Side-chain changes in a nanobody against PhoB

The starting design is a 116-residue nanobody modelled against the Chitinophaga phosphate regulon response regulator PhoB, an OmpR-family two-component protein. It sits across a helical surface and the neighbouring loop, with CDR3 supplying most of the contact. The structures and binding effects described here may be plausible, but all are computed, not measured.

Target, possibly a single domain: MEKTILIIERNTETVFFYRKLLPEHGYAIEHVSSDSQLLKYDFHIPDLFIINSRFLTLNECEICQHLKNGPLTKDVPVIIISGTRNMDVMAKQCGATALVEKPFTSANLLAVIKRCLGETGGQL

Starting nanobody: QLQLVESGGGLVQAGGSMRLSCAASGTSDILGIGWHRQAPGKQRELVAKIFYRTITYDDSVKGRFTISRDNTKNTVYLQMNSLKVEDTAVYYCAAIDLDNFFQPYWGQGTQVTVSS

A model of the two together, with the target as the first chain:
């Protein structure tokens, strides 16, 4: 069964990047770019969330806490993408499964995704 | 791997023009390429970029600067007209591809100095 990853991001270039990268690696992708859509849980429940940026009304931690309060979303793993070094402590307090600090390569991100999904890496 | 080499910088009078070049070499499919600048004591900031088919300019250079690409030479240009003293900075070419979207490639930079 193909795993679905939901990207929380407003920047169209970043969404384009994920829509190009993730299907090449066997993942289905959806994205949420709207505070209203997020707050109303107006999306299909994915196998993994990636919080790539804050929204106008919610920072990354608040987005993660919102997902952890939802009865259908609370057990879905969450990755926070961070541009700040201090988010590691905050990510654990917010209930995130993993933090990925910028800068990073796409290979590093894919490895974190596999771990959060419980997928084994390739041979060798 | 992608390598970026800038050229064309130097000293110019205010109101003058200058063209910067960025030659890209390597085998990557470039998703985005453009120019950033860093003035002394300031953070590096975007000047102009081409992402896929979309061109973006910083508001401070709109109408004065033009970014273009020559795909036959794999080269990106920044034509800078009506230069101001405030344009004085080190100019960096930057590129991203699918493997390095969050870890851009950077050139070494070229100095542009605008004298009054």

Numbering runs sequentially along each chain, with no antibody scheme. In CDR1, Leu31 rests against target Lys20. In CDR2, Lys49 forms a salt bridge with target Glu13, and Phe51 lies against target Glu13 and Phe16.

In CDR3, Leu98 touches target Phe17, Lys20 and Leu21, and both it and Asp99 hydrogen-bond through their backbones to target Ser106. Phe101 covers target Thr14 and Phe17, Phe102 nestles among target Phe17, Tyr18, Lys102 and Phe104, and Gln103 leans on target Pro103 and Phe104. Every change below is in the nanobody, and each mutant is compared with its parent, the best design up to that point.

With Phe102→Val + Gln103→Ala, predicted binding is much weaker. The mutant has no reliable bound arrangement, so only the old contacts are available to reason from. Both side chains shrink, and valine probably cannot span the space between target Phe17, Tyr18 and Phe104 as the ring does.

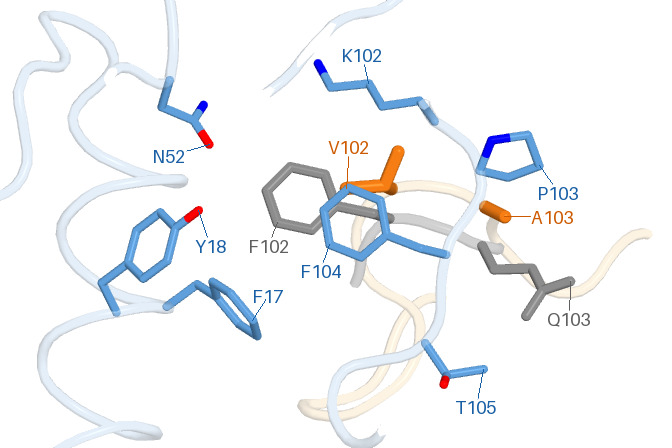
Phe102→Val + Gln103→Ala laid onto the parent's pose near target Phe17, Tyr18, Pro103 and Phe104, with old side chains gray, new ones orange and target residues blue. These views use one predicted model apiece and draw its polar contacts as dashes; the description keeps to bonds found in a majority of the models.

Phe51→Arg + Phe101→Asp makes predicted binding much weaker, and the placement is uncertain. Rings that covered target Phe16 and Phe17 give way to charged groups, which are costly to bury. Arginine could in principle pair with target Glu13, but any such benefit appears insufficient.

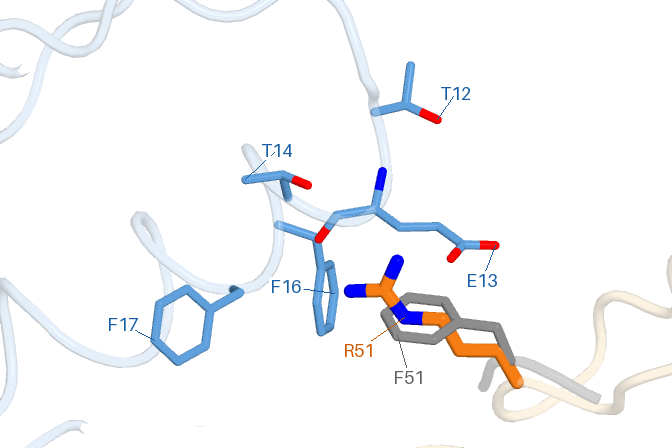
Phe51→Arg overlaid on the parent's pose beside target Glu13, Phe16 and Phe17.

For Phe51→Ile + Phe102→Gln, predicted binding is again much weaker, with no dependable pose. Isoleucine stays hydrophobic but lacks a flat face for target Phe16, while glutamine would put a polar amide among the target's aromatic rings. Either could be responsible.

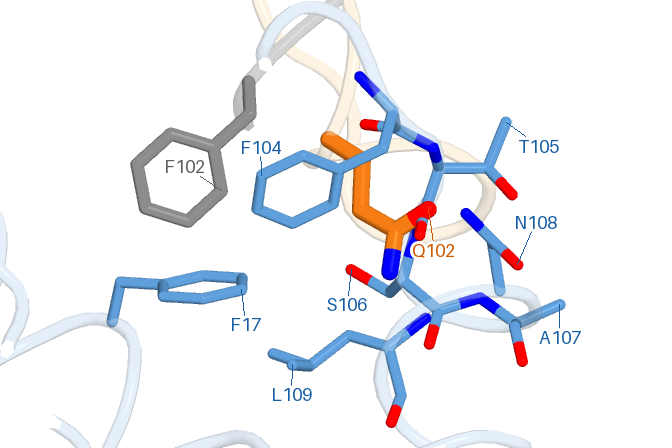
Phe102→Gln on the parent's pose, with target Phe17, Phe104 and Thr105.

The Leu98→Trp + Phe102→Val mutant has much weaker predicted binding and cannot be placed with confidence. Tryptophan may crowd the spot leucine occupies beside target Phe17, Lys20 and Leu21. Adding bulk at one CDR3 position does not seem to repay removing it at another.

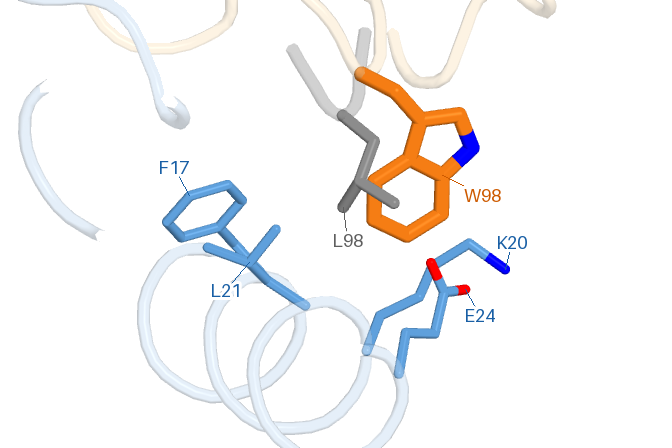
Leu98→Trp superimposed on the parent's pose by target Phe17, Lys20, Leu21 and Glu24.

Predicted binding is weaker with Leu31→Trp + Asp99→Asn. Asparagine should be able to keep the backbone bond to target Ser106, which casts some suspicion on the bulky indole next to target Lys20. However, a negative charge also disappears, and the pose is too uncertain to settle the matter.

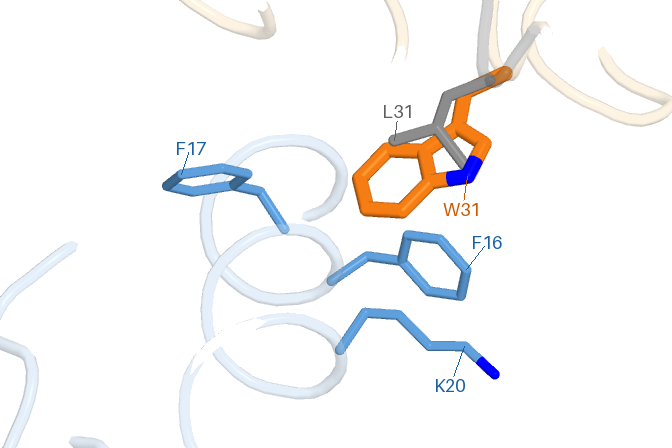
Leu31→Trp with target Phe16, Phe17 and Lys20.

With Tyr52→Asp + Asp99→Glu, predicted binding is much stronger. The nanobody's Tyr52 has no consistent contact, whereas Asp52 sits against target Phe16. Glu99 keeps the backbone bond to target Ser106, and now also touches target Thr105 and hydrogen-bonds to it and to the backbone of target Ala107. Its extra methylene plausibly gives the carboxylate the reach that aspartate lacks. The gain belongs to the pair, and both changes carry forward in the new parent.

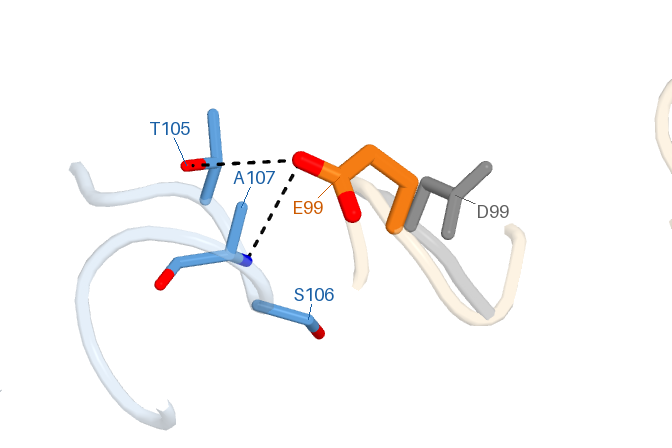
Asp99→Glu beside target Thr105, Ser106 and Ala107.

On this parent, Leu31→Lys + Phe102→Asn gives much weaker predicted binding and no trustworthy pose. The new lysine would face the like charge of target Lys20. Asparagine is probably too small and polar to replace a ring that here touches target Thr14, Phe17, Tyr18, Lys102 and Phe104.

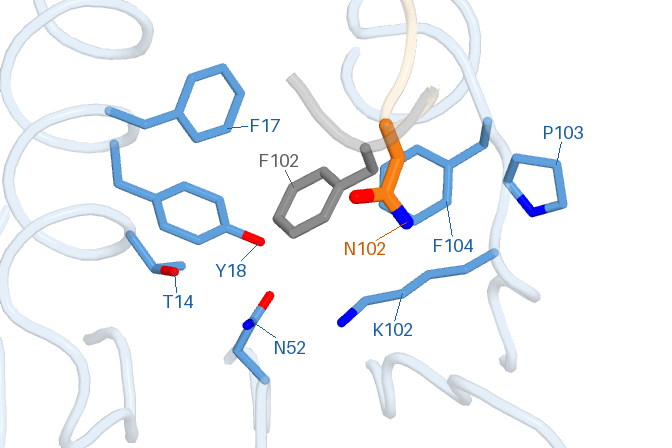
Phe102→Asn set onto the parent's pose among target Thr14, Phe17, Tyr18 and Phe104.

Phe102→Val + Gln103→Ile also leaves predicted binding much weaker. This time the new contacts can be read: Val102 reaches only target Pro103 and Phe104, giving up Thr14, Phe17, Tyr18 and Lys102. Ile103 touches target Pro103 just as glutamine does, so the missing ring is the likelier cause.

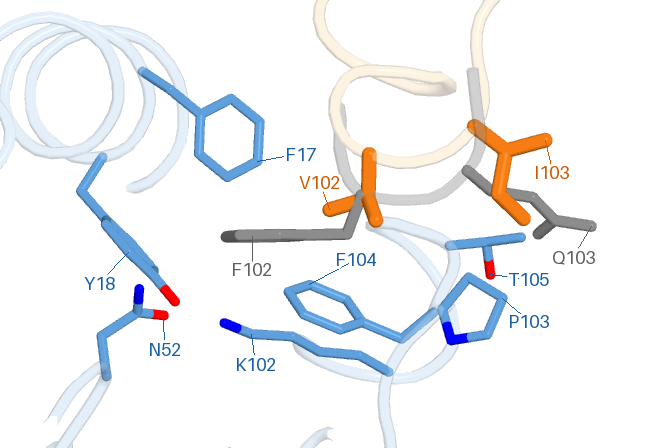
Phe102→Val + Gln103→Ile with target Phe17, Tyr18, Pro103 and Phe104.

When Phe51→Lys + Gln103→Met is introduced, predicted binding becomes much weaker and the complex is poorly defined. Methionine seems a reasonable neighbour for target Pro103. Trading the ring on target Phe16 for a flexible, charged chain looks more damaging, though the two effects are not separated.

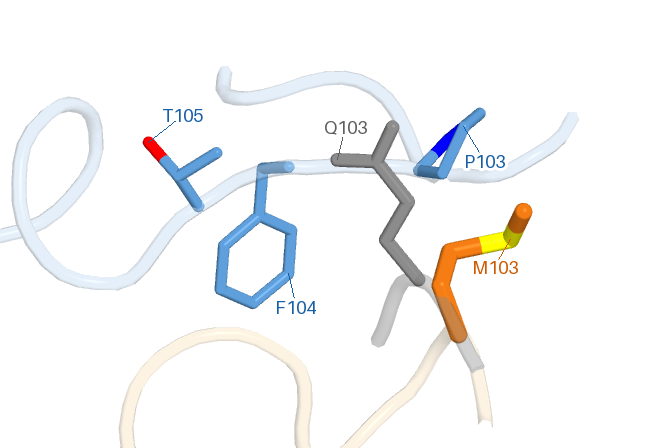
Gln103→Met near target Pro103, Phe104 and Thr105.

Lys49→Asn + Phe51→Lys yields much weaker predicted binding, without a settled pose. Neutral asparagine cannot keep the salt bridge to target Glu13, and the adjacent aromatic packing goes too. A lysine two positions along apparently cannot substitute for the original arrangement.

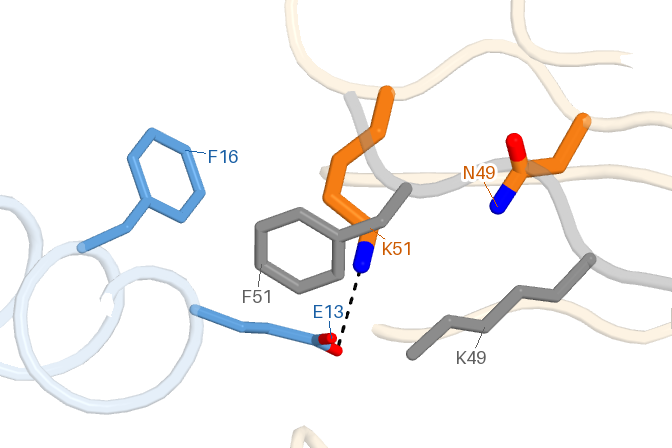
Lys49→Asn + Phe51→Lys with target Glu13 and Phe16.

Predicted binding for Leu31→Asp + Phe51→Met is much weaker, and no clear placement emerges. Aspartate might look like a partner for target Lys20, but leucine may be using that lysine's hydrocarbon stem. Methionine, meanwhile, offers target Phe16 a greasy chain without the rigidity of a ring.

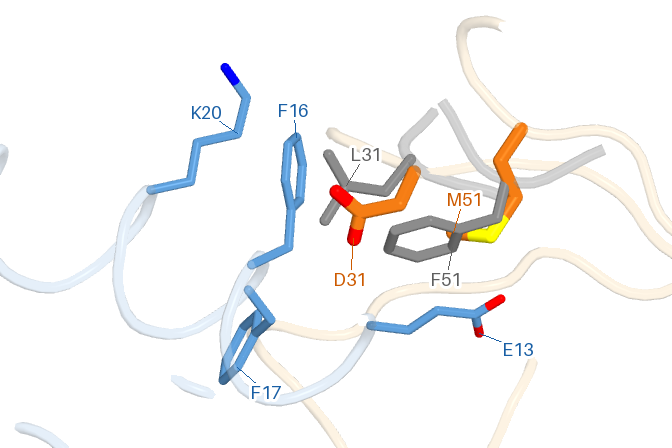
Leu31→Asp + Phe51→Met laid over the parent's pose near target Glu13, Phe16 and Lys20.

Glu99→Asn + Gln103→Tyr leaves predicted binding about the same, so the parent stays. Asn99 retains the backbone bond to target Ser106 but loses the contacts with target Thr105 and Ala107, while Tyr103 still meets target Pro103. The contacts do not explain why this costs so little. Tyrosine may compensate, or the nanobody's Asp52 may account for much of the earlier gain.

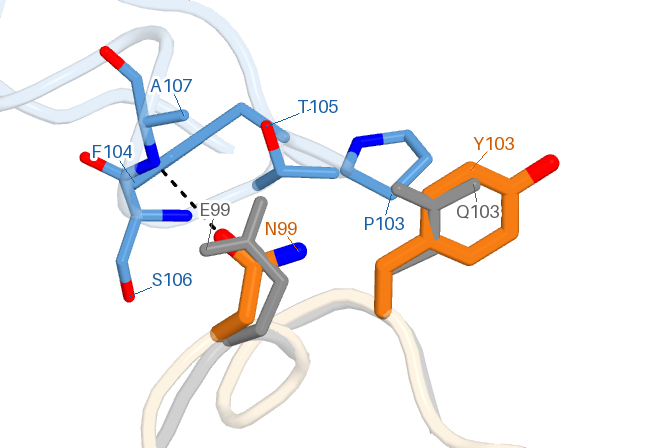
Glu99→Asn + Gln103→Tyr along target Pro103 through Ala107.

For Phe51→Trp + Gln103→Asn, predicted binding is much weaker. Tryptophan still contacts target Glu13 and Phe16, and the shorter Asn103 only grazes target Pro103. So modest a shift hardly accounts for the drop; perhaps the larger ring touches the same partners with a poorer fit.

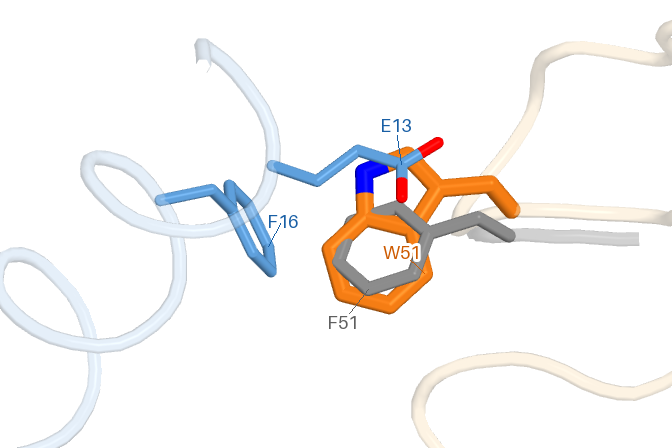
Phe51→Trp against target Glu13 and Phe16.

The Glu99→Tyr + Phe102→Asp mutant shows much weaker predicted binding. Tyr99 lies against target Ser106 and keeps the backbone bond, but lets go of target Thr105 and Ala107. Asp102 meets target Pro103 and Phe104, hydrogen-bonding to the latter's backbone, yet no longer reaches target Thr14, Phe17, Tyr18 or Lys102. That bond is probably poor compensation for the lost packing.

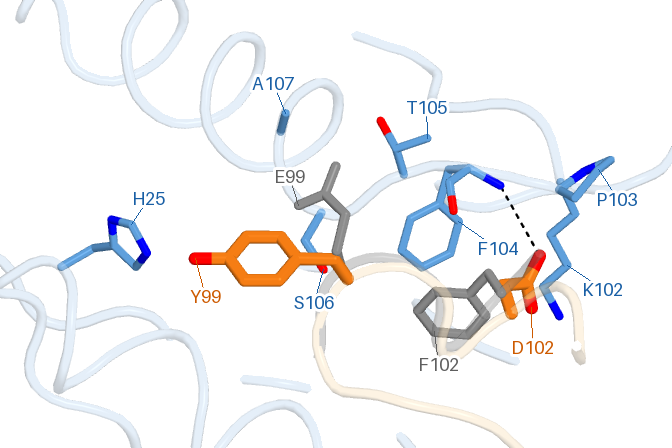
Glu99→Tyr + Phe102→Asp beside target Lys102 through Ala107.

With Ser28→Thr + Gln103→Ala, predicted binding is stronger, and both changes join the parent. Neither serine nor threonine at CDR1 position 28 holds a steady target contact. Ala103 merely brushes target Pro103 and Phe104, where glutamine rested on the proline. The contacts offer no clear reason for the gain, though either change might favor a suitable loop shape.

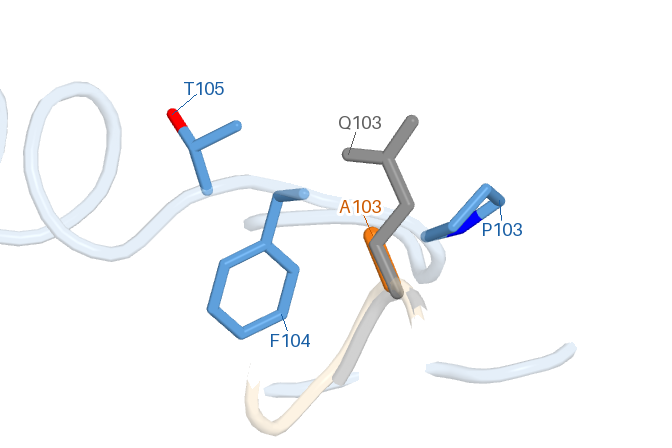
Gln103→Ala next to target Pro103, Phe104 and Thr105.

Against the updated parent, Glu99→Phe + Phe101→Leu makes predicted binding much weaker and the pose unreliable. Phenylalanine cannot reproduce glutamate's side-chain hydrogen bonding around target Thr105 and Ala107. Leucine probably covers target Thr14 and Phe17 less well than the ring it replaces.

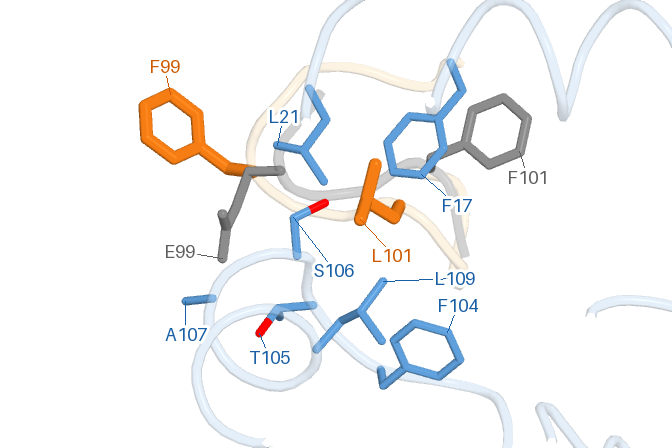
Glu99→Phe + Phe101→Leu placed on the parent's pose near target Phe17, Leu21, Thr105 and Ala107.

Predicted binding is weaker for Phe51→Trp + Glu99→Asp. Tryptophan again keeps target Glu13 and Phe16 as partners, while Asp99 falls back to just the backbone bond with target Ser106. This fits the idea that glutamate's reach helps, but asparagine lost the same contacts without an overall penalty, so tryptophan may bear part or most of the cost.

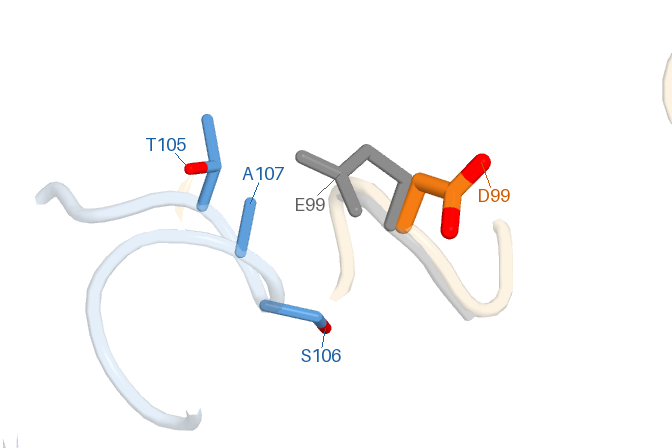
Glu99→Asp with target Thr105, Ser106 and Ala107.

Phe51→Asn + Phe101→Met results in much weaker predicted binding, with no convincing placement. A small amide replaces the ring on target Phe16, and a flexible chain replaces the ring on target Thr14 and Phe17. Both plausibly reduce packing along that helix.

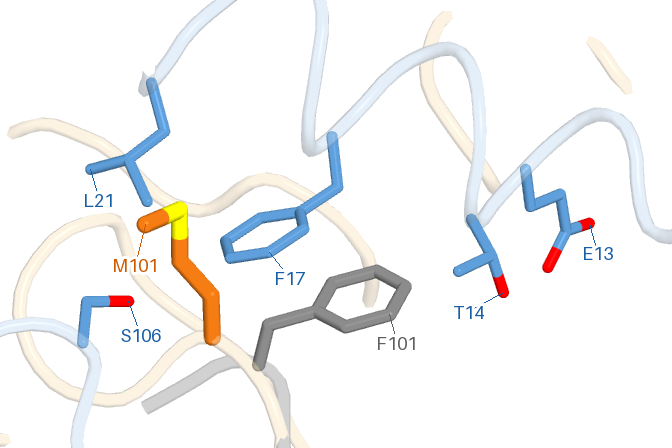
Phe101→Met mapped onto the parent's pose by target Glu13, Thr14 and Phe17.

The best design overall carries Ser28→Thr + Tyr52→Asp + Asp99→Glu + Gln103→Ala. Its predicted binding is much stronger than the starting design's, and its interface is modelled with confidence.

Final nanobody: QLQLVESGGGLVQAGGSMRLSCAASGTTDILGIGWHRQAPGKQRELVAKIFDRTITYDDSVKGRFTISRDNTKNTVYLQMNSLKVEDTAVYYCAAIDLENFFAPYWGQGTQVTVSS

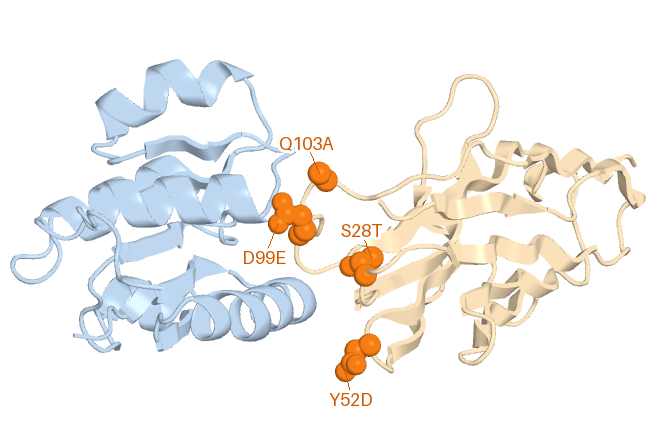
The whole final complex, with the target pale blue, the nanobody pale orange and side chains that differ from the start as orange spheres.

The predictions favor a binder that covers the target's Phe16, Phe17, Tyr18 and Phe104 with phenylalanines at nanobody positions 51, 101 and 102. Every mutant replacing one of these has weaker predicted binding, although each also carries a second change. Around that core, the best design retains Leu31 and Leu98 against target Lys20, and Lys49 opposite target Glu13.

At the edges, the predictions favor the nanobody's Asp52 together with Glu99, which reaches target Thr105 and Ala107 while preserving the backbone bond to target Ser106. Nanobody position 103 seems more permissive: alanine does well alongside Thr28, and tyrosine is tolerated alongside Asn99. The changes to avoid are charged, polar or non-aromatic replacements for the core rings. Extra bulk is no shortcut either, since every mutant with tryptophan at nanobody position 31, 51 or 98 is predicted to bind more weakly than its parent.